# Mutations in a minibinder against a Rap1a domain protein

The target is a Rap1a immunity protein domain-containing protein from a Sphingomonadales bacterium.

Target sequence: MPVIRRLGWAAGLVLLAVALPAQAMPVSEFLKRWERLGTLGQMAGLDPDGAALTSELRGIVEGFRIDVDAGAKASKPIACPPPKGEAQLASGPLIAYLGGLSPTEQEAELKPALYAYLIKLYPCPAA

Starting binder sequence: SELKEAVLAKVYAALDKGDYELAADYMYYVFGSNGDFDPQEAYDFLRENGDLSDDQAERIVDKMEDIKNSQ

A model of the two together, with the target as the first chain:
Amino acid sequence: MPVIRRLGWAAGLVLLAVALPAQAMPVSEFLKRWERLGTLGQMAGLDPDGAALTSELRGIVEGFRIDVDAGAKASKPIACPPPKGEAQLASGPLIAYLGGLSPTEQEAELKPALYAYLIKLYPCPAA
Amino acid sequence: SELKEAVLAKVYAALDKGDYELAADYMYYVFGSNGDFDPQEAYDFLRENGDLSDDQAERIVDKMEDIKNSQ
Repeated sequence: MPVIRRLGWAAGLVLLAVALPAQAMPVSEFLKRWERLGTLGQMAGLDPDGAALTSELRGIVEGFRIDVDAGAKASKPIACPPPKGEAQLASGPLIAYLGGLSPTEQEAELKPALYAYLIKLYPCPAA
Repeated sequence: SELKEAVLAKVYAALDKGDYELAADYMYYVFGSNGDFDPQEAYDFLRENGDLSDDQAERIVDKMEDIKNSQ
């Protein structure tokens, strides 16, 4: 009947709640978690980061599409991606771009870095 | 593959909570790394390897398509 003695450390849950950064993930954290996931080989499928990192990227891309639409309505588009659903955003090139940023840039937020990548990838043509 | 088989545990856990978006996020990590995925391949995998019902597999694949289509 050895109950896992994790009930004692459950009190630490309050500390995590107090430290809620509620903030955007830094590039360095995303890269660290992505790299760690890659070291797991076949066991990566069992790791929560598979969904968590996918969800993070999905949320940022969804926001990017909203901001592209808003810019277009203001006659000032931030980028000119293909129609929604036609972009093919492979993880490999994205990871390579983020990993090539300087250490200082990698401590900045993922969302603006991903925006910078997408803006470079999808420049608006001259009229 | 063994990576694809491993993800089924997370798919089952997500469906136990009724969370089809979470299931699709796990599946997309495995099937969608190239920025696209084959819906028939994902469906067949969930049906044949995962023993999911037609409705369950279709709902997961629909959510995976939402991820692709948001791109």

All structures and binding outcomes described here are computational predictions, and none has been measured experimentally.

## 1. E2K/K68L

In the starting binder, Glu2 in helix 1 contacts and hydrogen-bonds to target Gln42, while Lys68 in helix 4 hydrogen-bonds to the target backbone at Gly85 and Ala87. With E2K/K68L, computed binding goes up, and this mutant becomes the best design so far.

Lys2 rests against Gln42 without the hydrogen bond, and Leu68 only grazes Gly85. Target Gln88 trades its hydrogen bond with binder Asn34 for one with Asp36, and binder Gln71 shifts its packing from target Ala87 to Val61. These changes do not clearly explain the gain.

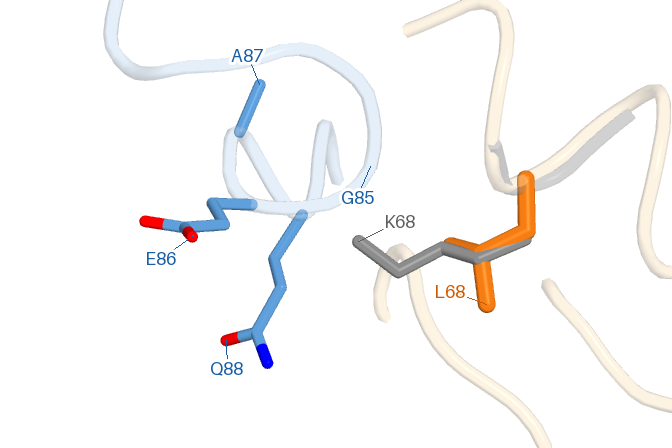
K68L near target Gly85 and Ala87, with the old side chain in gray, the new one in orange and target residues in blue. Dashes in these pictures mark polar contacts in a single prediction; the text counts only contacts that most of the models share.

## 2. K10S/G35T

K10S shortens a helix 1 lysine that lies against target Leu46 and hydrogen-bonds to its backbone. G35T replaces a loop glycine that brushes target Gln88, Leu89 and Ala90. Predicted affinity falls sharply, and the mutant is dropped.

The binder can no longer be placed reliably. Serine may be too short to reach Leu46, or threonine may restrict a loop that needs glycine's flexibility.

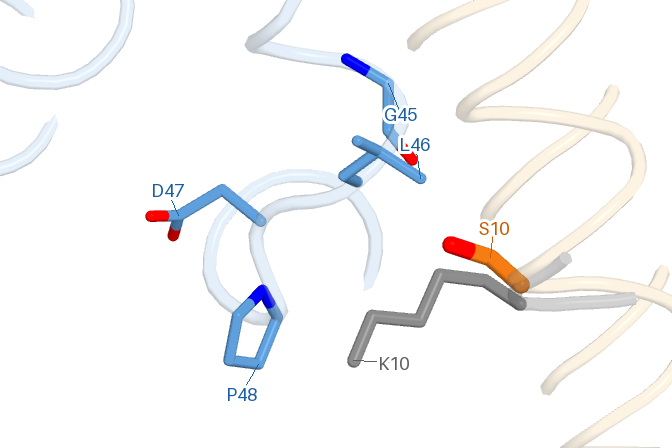
K10S beside target Leu46, overlaid on the earlier design's pose.

## 3. K10R/Y28Q

K10R puts arginine in place of the lysine bonded to target Leu46, and Y28Q replaces a helix 2 tyrosine that leans on target Thr54. The modelled interface deteriorates severely, so neither mutation is kept.

No dependable binding geometry emerges. Arginine preserves the charge but changes the shape of the hydrogen-bonding group, while glutamine removes an aromatic surface. Either could be responsible.

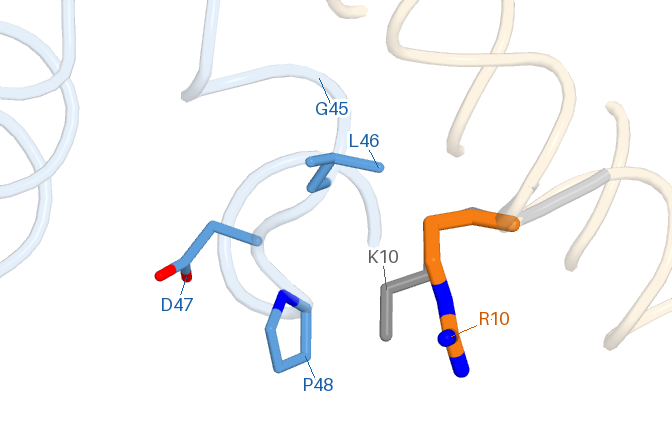
K10R near target Leu46 and Asp47, overlaid on the earlier pose.

## 4. Y26M/Q71H

Binder Tyr26 in helix 2 sits against target Pro48 and Ala51. The binder's terminal Gln71 touches target Val61 and Leu89 and hydrogen-bonds with Arg65, Gly85 and Leu89. Computed binding goes far down with Y26M/Q71H, and the best design so far stands.

The complex is too uncertain to show new contacts. Flexible methionine may substitute poorly for a flat ring, or histidine may disturb the terminal hydrogen bonds.

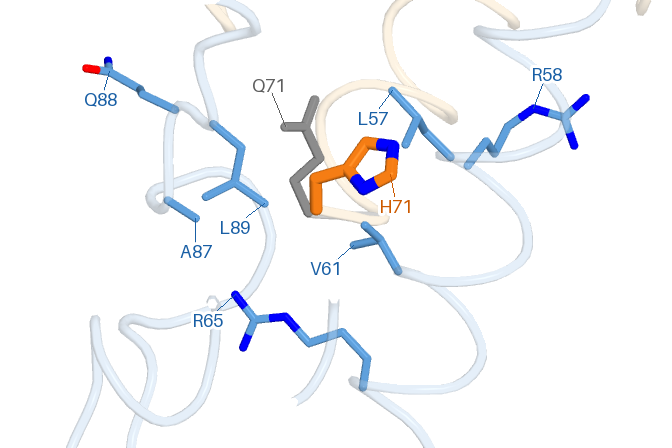
Q71H among target Val61, Arg65 and Leu89, overlaid on the earlier pose.

## 5. D25Q/Y29V

Both mutations lie in binder helix 2. Asp25 forms a salt bridge with target Arg58 and contacts Ala51, Thr54 and Ser55, while Tyr29 nestles against target Trp34, Leu37, Ala44 and Gly50. D25Q/Y29V brings a large fall in predicted affinity and is discarded.

The binder's position becomes uncertain. Glutamine removes the charge that pairs with Arg58, and valine probably cannot fill the mostly nonpolar space that tyrosine occupies. Their effects cannot be separated here.

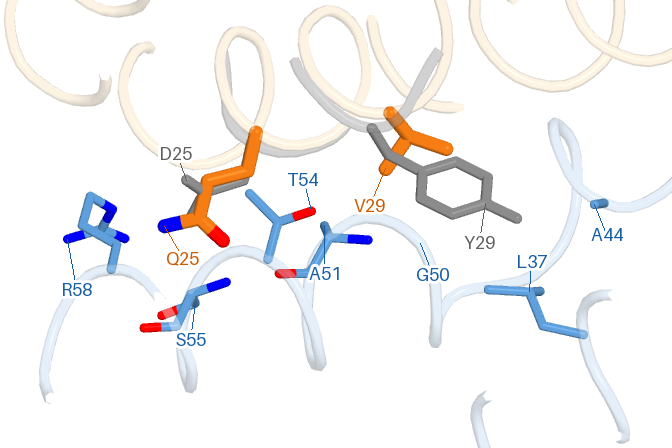
D25Q/Y29V facing target Leu37, Gly50 and Arg58, overlaid on the earlier pose.

## 6. A6L

A6L enlarges a helix 1 alanine that touches target Gly45 and Leu46. The modelled interface improves, and the mutation is carried forward with E2K/K68L.

Leu6 retains those contacts and also reaches target Met43. As the only mutation, it accounts for the gain, probably because its longer side chain buries more hydrophobic surface against Met43 and Leu46.

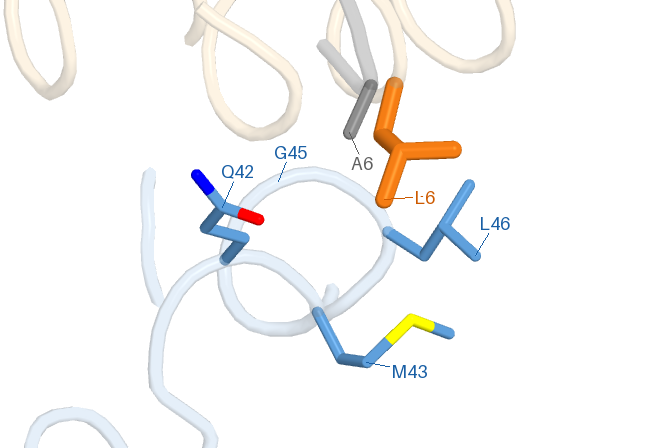
A6L beside target Met43, Gly45 and Leu46.

## 7. D25L

D25L puts leucine in place of the binder aspartate that pairs with target Arg58 and lies along Ala51, Thr54 and Ser55. Computed binding goes down steeply, so Asp25 stays.

Although no trustworthy arrangement is predicted, this single mutation shows that position 25 matters in its own right. Leucine can form neither a salt bridge nor side-chain hydrogen bonds, which likely makes it a poor partner for this largely polar patch.

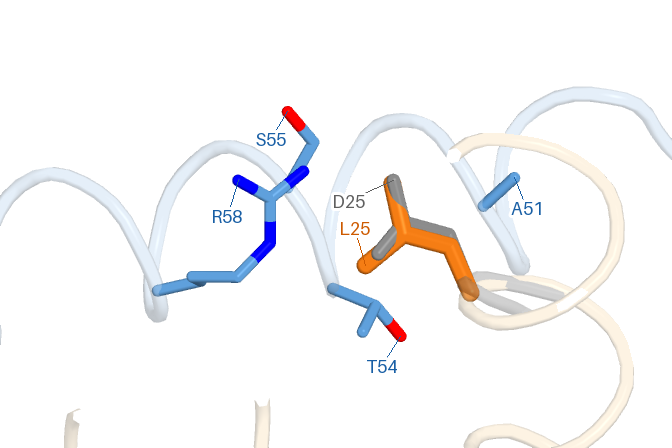
D25L facing target Thr54, Ser55 and Arg58, overlaid on the earlier pose.

## 8. L6H/L68F

Binder Leu6 covers target Met43, Gly45 and Leu46, whereas binder Leu68 only skims target Gly85. With L6H/L68F, predicted affinity falls a long way, and both leucines are retained.

His6 keeps leucine's neighbours, adds target Gln42 and hydrogen-bonds to its backbone, and Phe68 meets target Gln88. However, binder Val7 loses contact with target Gly45, as does binder Asp36 with Gln88. The rings may displace neighbouring packing, or histidine may be too polar beside Met43 and Leu46. New contacts alone do not ensure a better prediction.

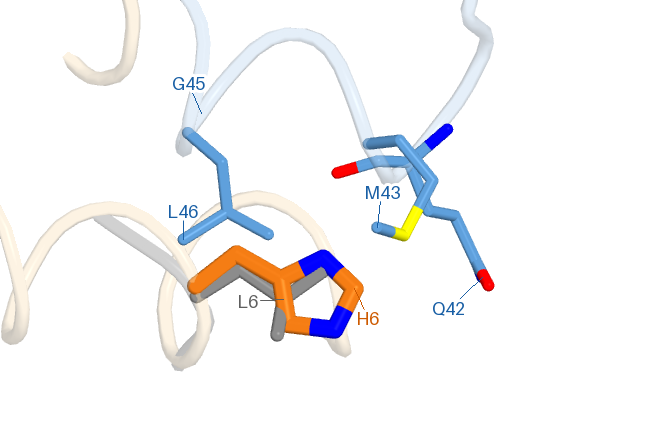
L6H beside target Gln42, Met43 and Leu46.

## 9. Y26H

Y26H exchanges the helix 2 tyrosine resting on target Pro48 and Ala51 for histidine. The modelled interface deteriorates greatly, and the mutation is set aside.

His26 touches Ala51 but no longer Pro48. Binder Val7 also leaves target Gly45, and binder Gln71 loses its backbone hydrogen bond with target Gly85. The smaller, more polar ring probably covers this nonpolar patch less well, which may alter how the whole binder sits.

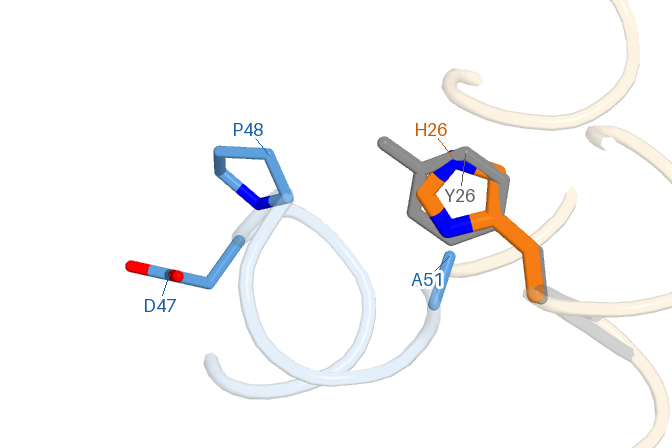
Y26H next to target Pro48 and Ala51.

## 10. D25N/S70D

D25N converts the binder's salt-bridge partner for target Arg58 into an amide. S70D adds a negative charge in helix 4, where serine lightly touches target Val61, Glu62, Arg65 and Lys84. Computed binding goes down heavily, and the mutant is not kept.

Its contacts cannot be assigned with confidence. Asparagine is close to aspartate in size, so the result fits a need for negative charge at position 25, though Asp70 might also be repelled by Glu62.

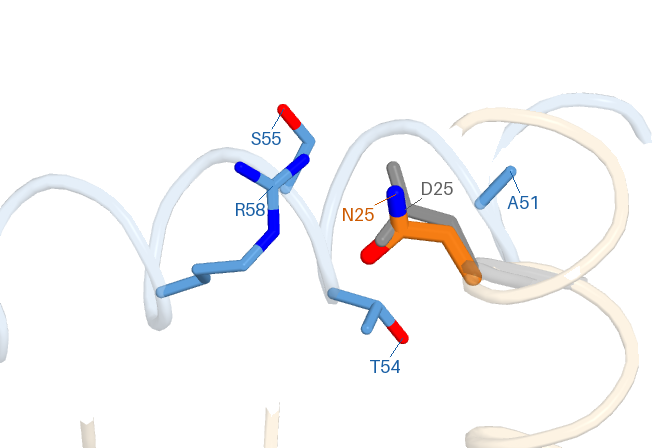
D25N opposite target Ser55 and Arg58, overlaid on the earlier pose.

## 11. L3A/I67L

Binder Leu3 in helix 1 contacts target Gln42 and Ala44, and binder Ile67 in helix 4 lies against target Arg58. Predicted affinity falls markedly with L3A/I67L, leaving the best design so far unchanged.

The prediction offers no reliable placement. Alanine removes much of the packing surface at position 3, while leucine's different branching may fit Arg58 less well. Either or both may contribute.

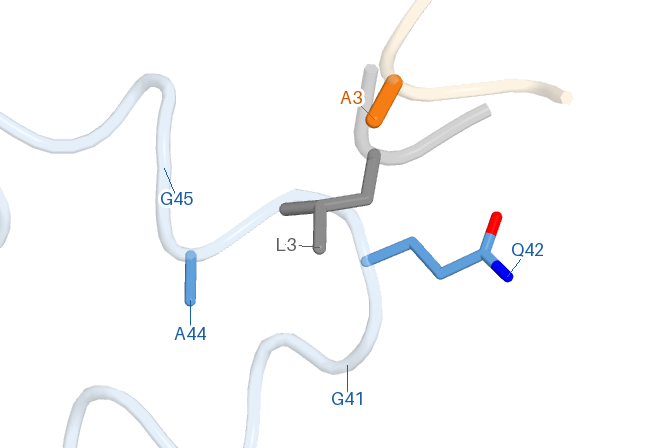
L3A near target Gln42 and Ala44.

## 12. D25G/Q71A

D25G removes the binder side chain paired with target Arg58. Q71A trims the terminal residue, which touches target Leu89 and hydrogen-bonds through its backbone to Arg65 and Gly85. The modelled interface deteriorates sharply, and both mutations are dropped.

The bound geometry is again uncertain. Glycine gives up the salt bridge and tends to destabilize helices, which could be explanation enough, although lost packing against Leu89 may add to the cost.

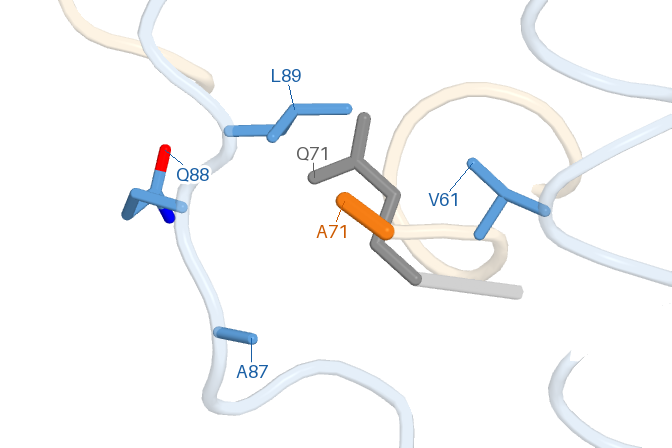
Q71A near target Val61 and Leu89.

## 13. L3I/K10Q

In binder helix 1, Leu3 meets target Gln42 and Ala44, and Lys10 engages target Leu46 through packing and a hydrogen bond. With L3I/K10Q, computed binding goes far down, so the mutant is discarded.

No credible complex is available to inspect. Isoleucine branches nearer the backbone and suits helices less well, while glutamine lacks lysine's reach and charge. Lys10 may be important, but its replacements have each come with a second mutation.

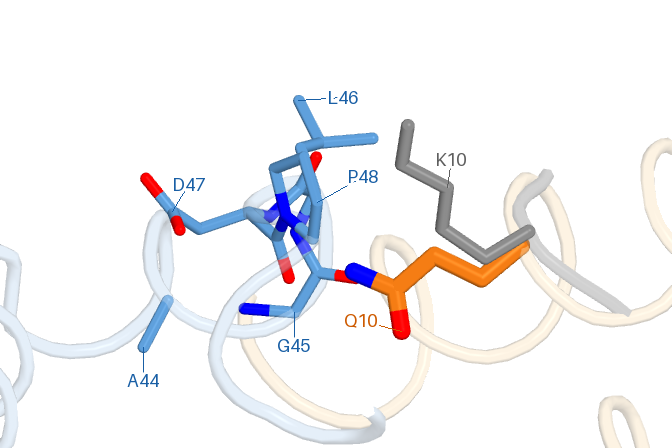
K10Q beside target Leu46, overlaid on the earlier pose.

## 14. Y28W/L68K

Y28W enlarges the helix 2 ring that lies on target Thr54. L68K restores the starting lysine where leucine makes only glancing contact with target Gly85. Predicted affinity rises, and both mutations enter the best design so far.

Trp28 stays on Thr54, and Lys68 regains its hydrogen bonds to the target backbone at Gly85 and Ala87. Binder Gln71 gains a hydrogen bond to the backbone of target Leu89, while binder Asp36 loses its packing against target Gln88. The broader ring, the restored bonds or both may supply the gain.

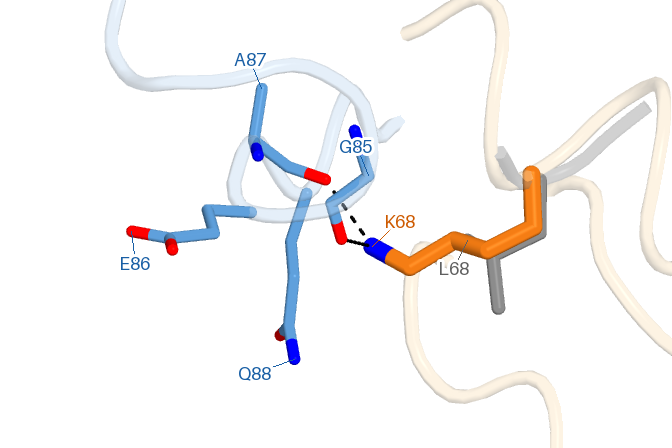
L68K alongside target Gly85 and Ala87.

## 15. L3F/Y26H

L3F/Y26H replaces the binder leucine next to target Gln42 and Ala44 and the binder tyrosine over target Pro48 and Ala51. A large deterioration of the modelled interface follows, and neither mutation is adopted.

Phe3 adds target Gly45 to leucine's contacts, His26 reaches both Pro48 and Ala51, and binder Tyr29 picks up target Ala44. These contacts do not explain the loss. Y26H is the likelier cause, since it is also harmful alone.

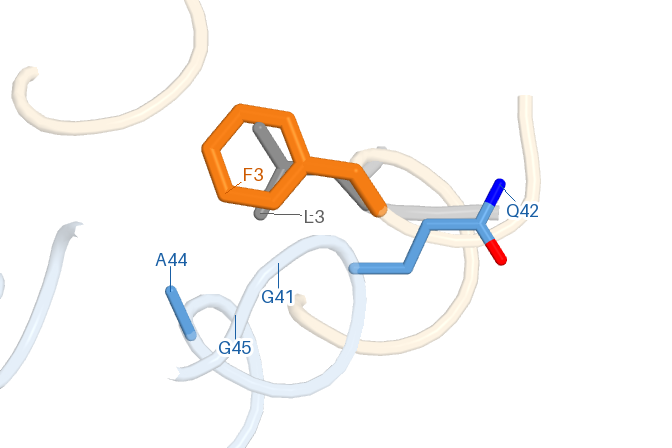
L3F beside target Gln42, Ala44 and Gly45.

## 16. K2R

K2R substitutes arginine for the helix 1 lysine that rests against target Gln42. Computed binding is essentially unchanged, and Lys2 is retained.

Arg2 makes the same contact, suggesting that either long, positively charged side chain serves at this end of the helix.

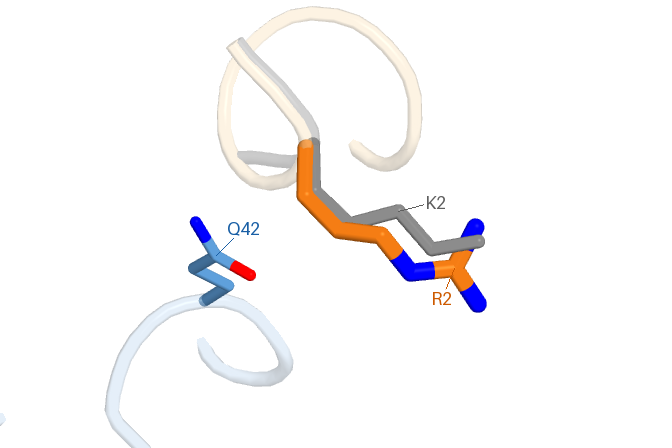
K2R next to target Gln42.

## 17. L3F/L6E

Binder Leu3 touches target Gln42 and Ala44, and one helical turn away, Leu6 spans target Met43, Gly45 and Leu46. Predicted affinity falls steeply with L3F/L6E, and the mutant is dropped.

The binder has no well-supported position. Burying glutamate's charge against a hydrophobic patch is a plausible cause, although Phe3 may also contribute.

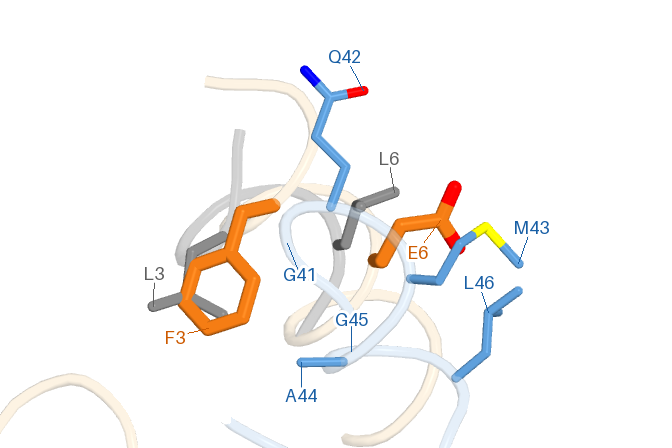
L3F/L6E along target Gln42, Met43 and Leu46.

## The best design and what the target favors

The best design overall is mutant 14, which differs from the start by E2K/A6L/Y28W, position 68 having returned to lysine. Its computed binding is far better than that of the starting binder, and its interface is predicted with confidence.

Final binder sequence: SKLKELVLAKVYAALDKGDYELAADYMWYVFGSNGDFDPQEAYDFLRENGDLSDDQAERIVDKMEDIKNSQ

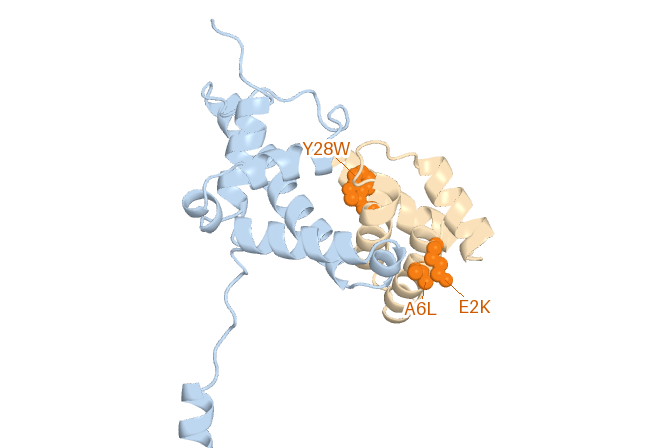
The final complex, with the target in pale blue, the binder in pale orange and the E2K/A6L/Y28W side chains as orange spheres.

In binder helix 1, the predictions favor nonpolar packing along target Gln42 to Leu46. Leucine at position 6 gives the only gain traced to a single mutation, whereas mutants with histidine or glutamate there fare poorly. Leu3 and Lys10 appear worth keeping, though that evidence comes from paired mutations. Position 2 accepts lysine or arginine.

In helix 2, they favor aspartate at position 25 opposite target Arg58, which also forms a salt bridge with binder Glu21 in the final model. Large aromatic side chains supply the neighbouring packing: Tyr26 on target Pro48 and Ala51, Trp28 on Thr54, and Tyr29 on Trp34, Leu37 and Gly50.

Elsewhere, the modelled interface relies largely on hydrogen bonds to the target backbone, from binder Ser33 to target Ser91 and from binder Lys68, Asn69 and Gln71 to the target loop spanning Gly85 to Leu89. Lysine suits position 68, although leucine also appears in an improved mutant. The changes that the predictions most clearly disfavor are replacing Asp25 with an uncharged residue and shrinking Tyr26 to histidine.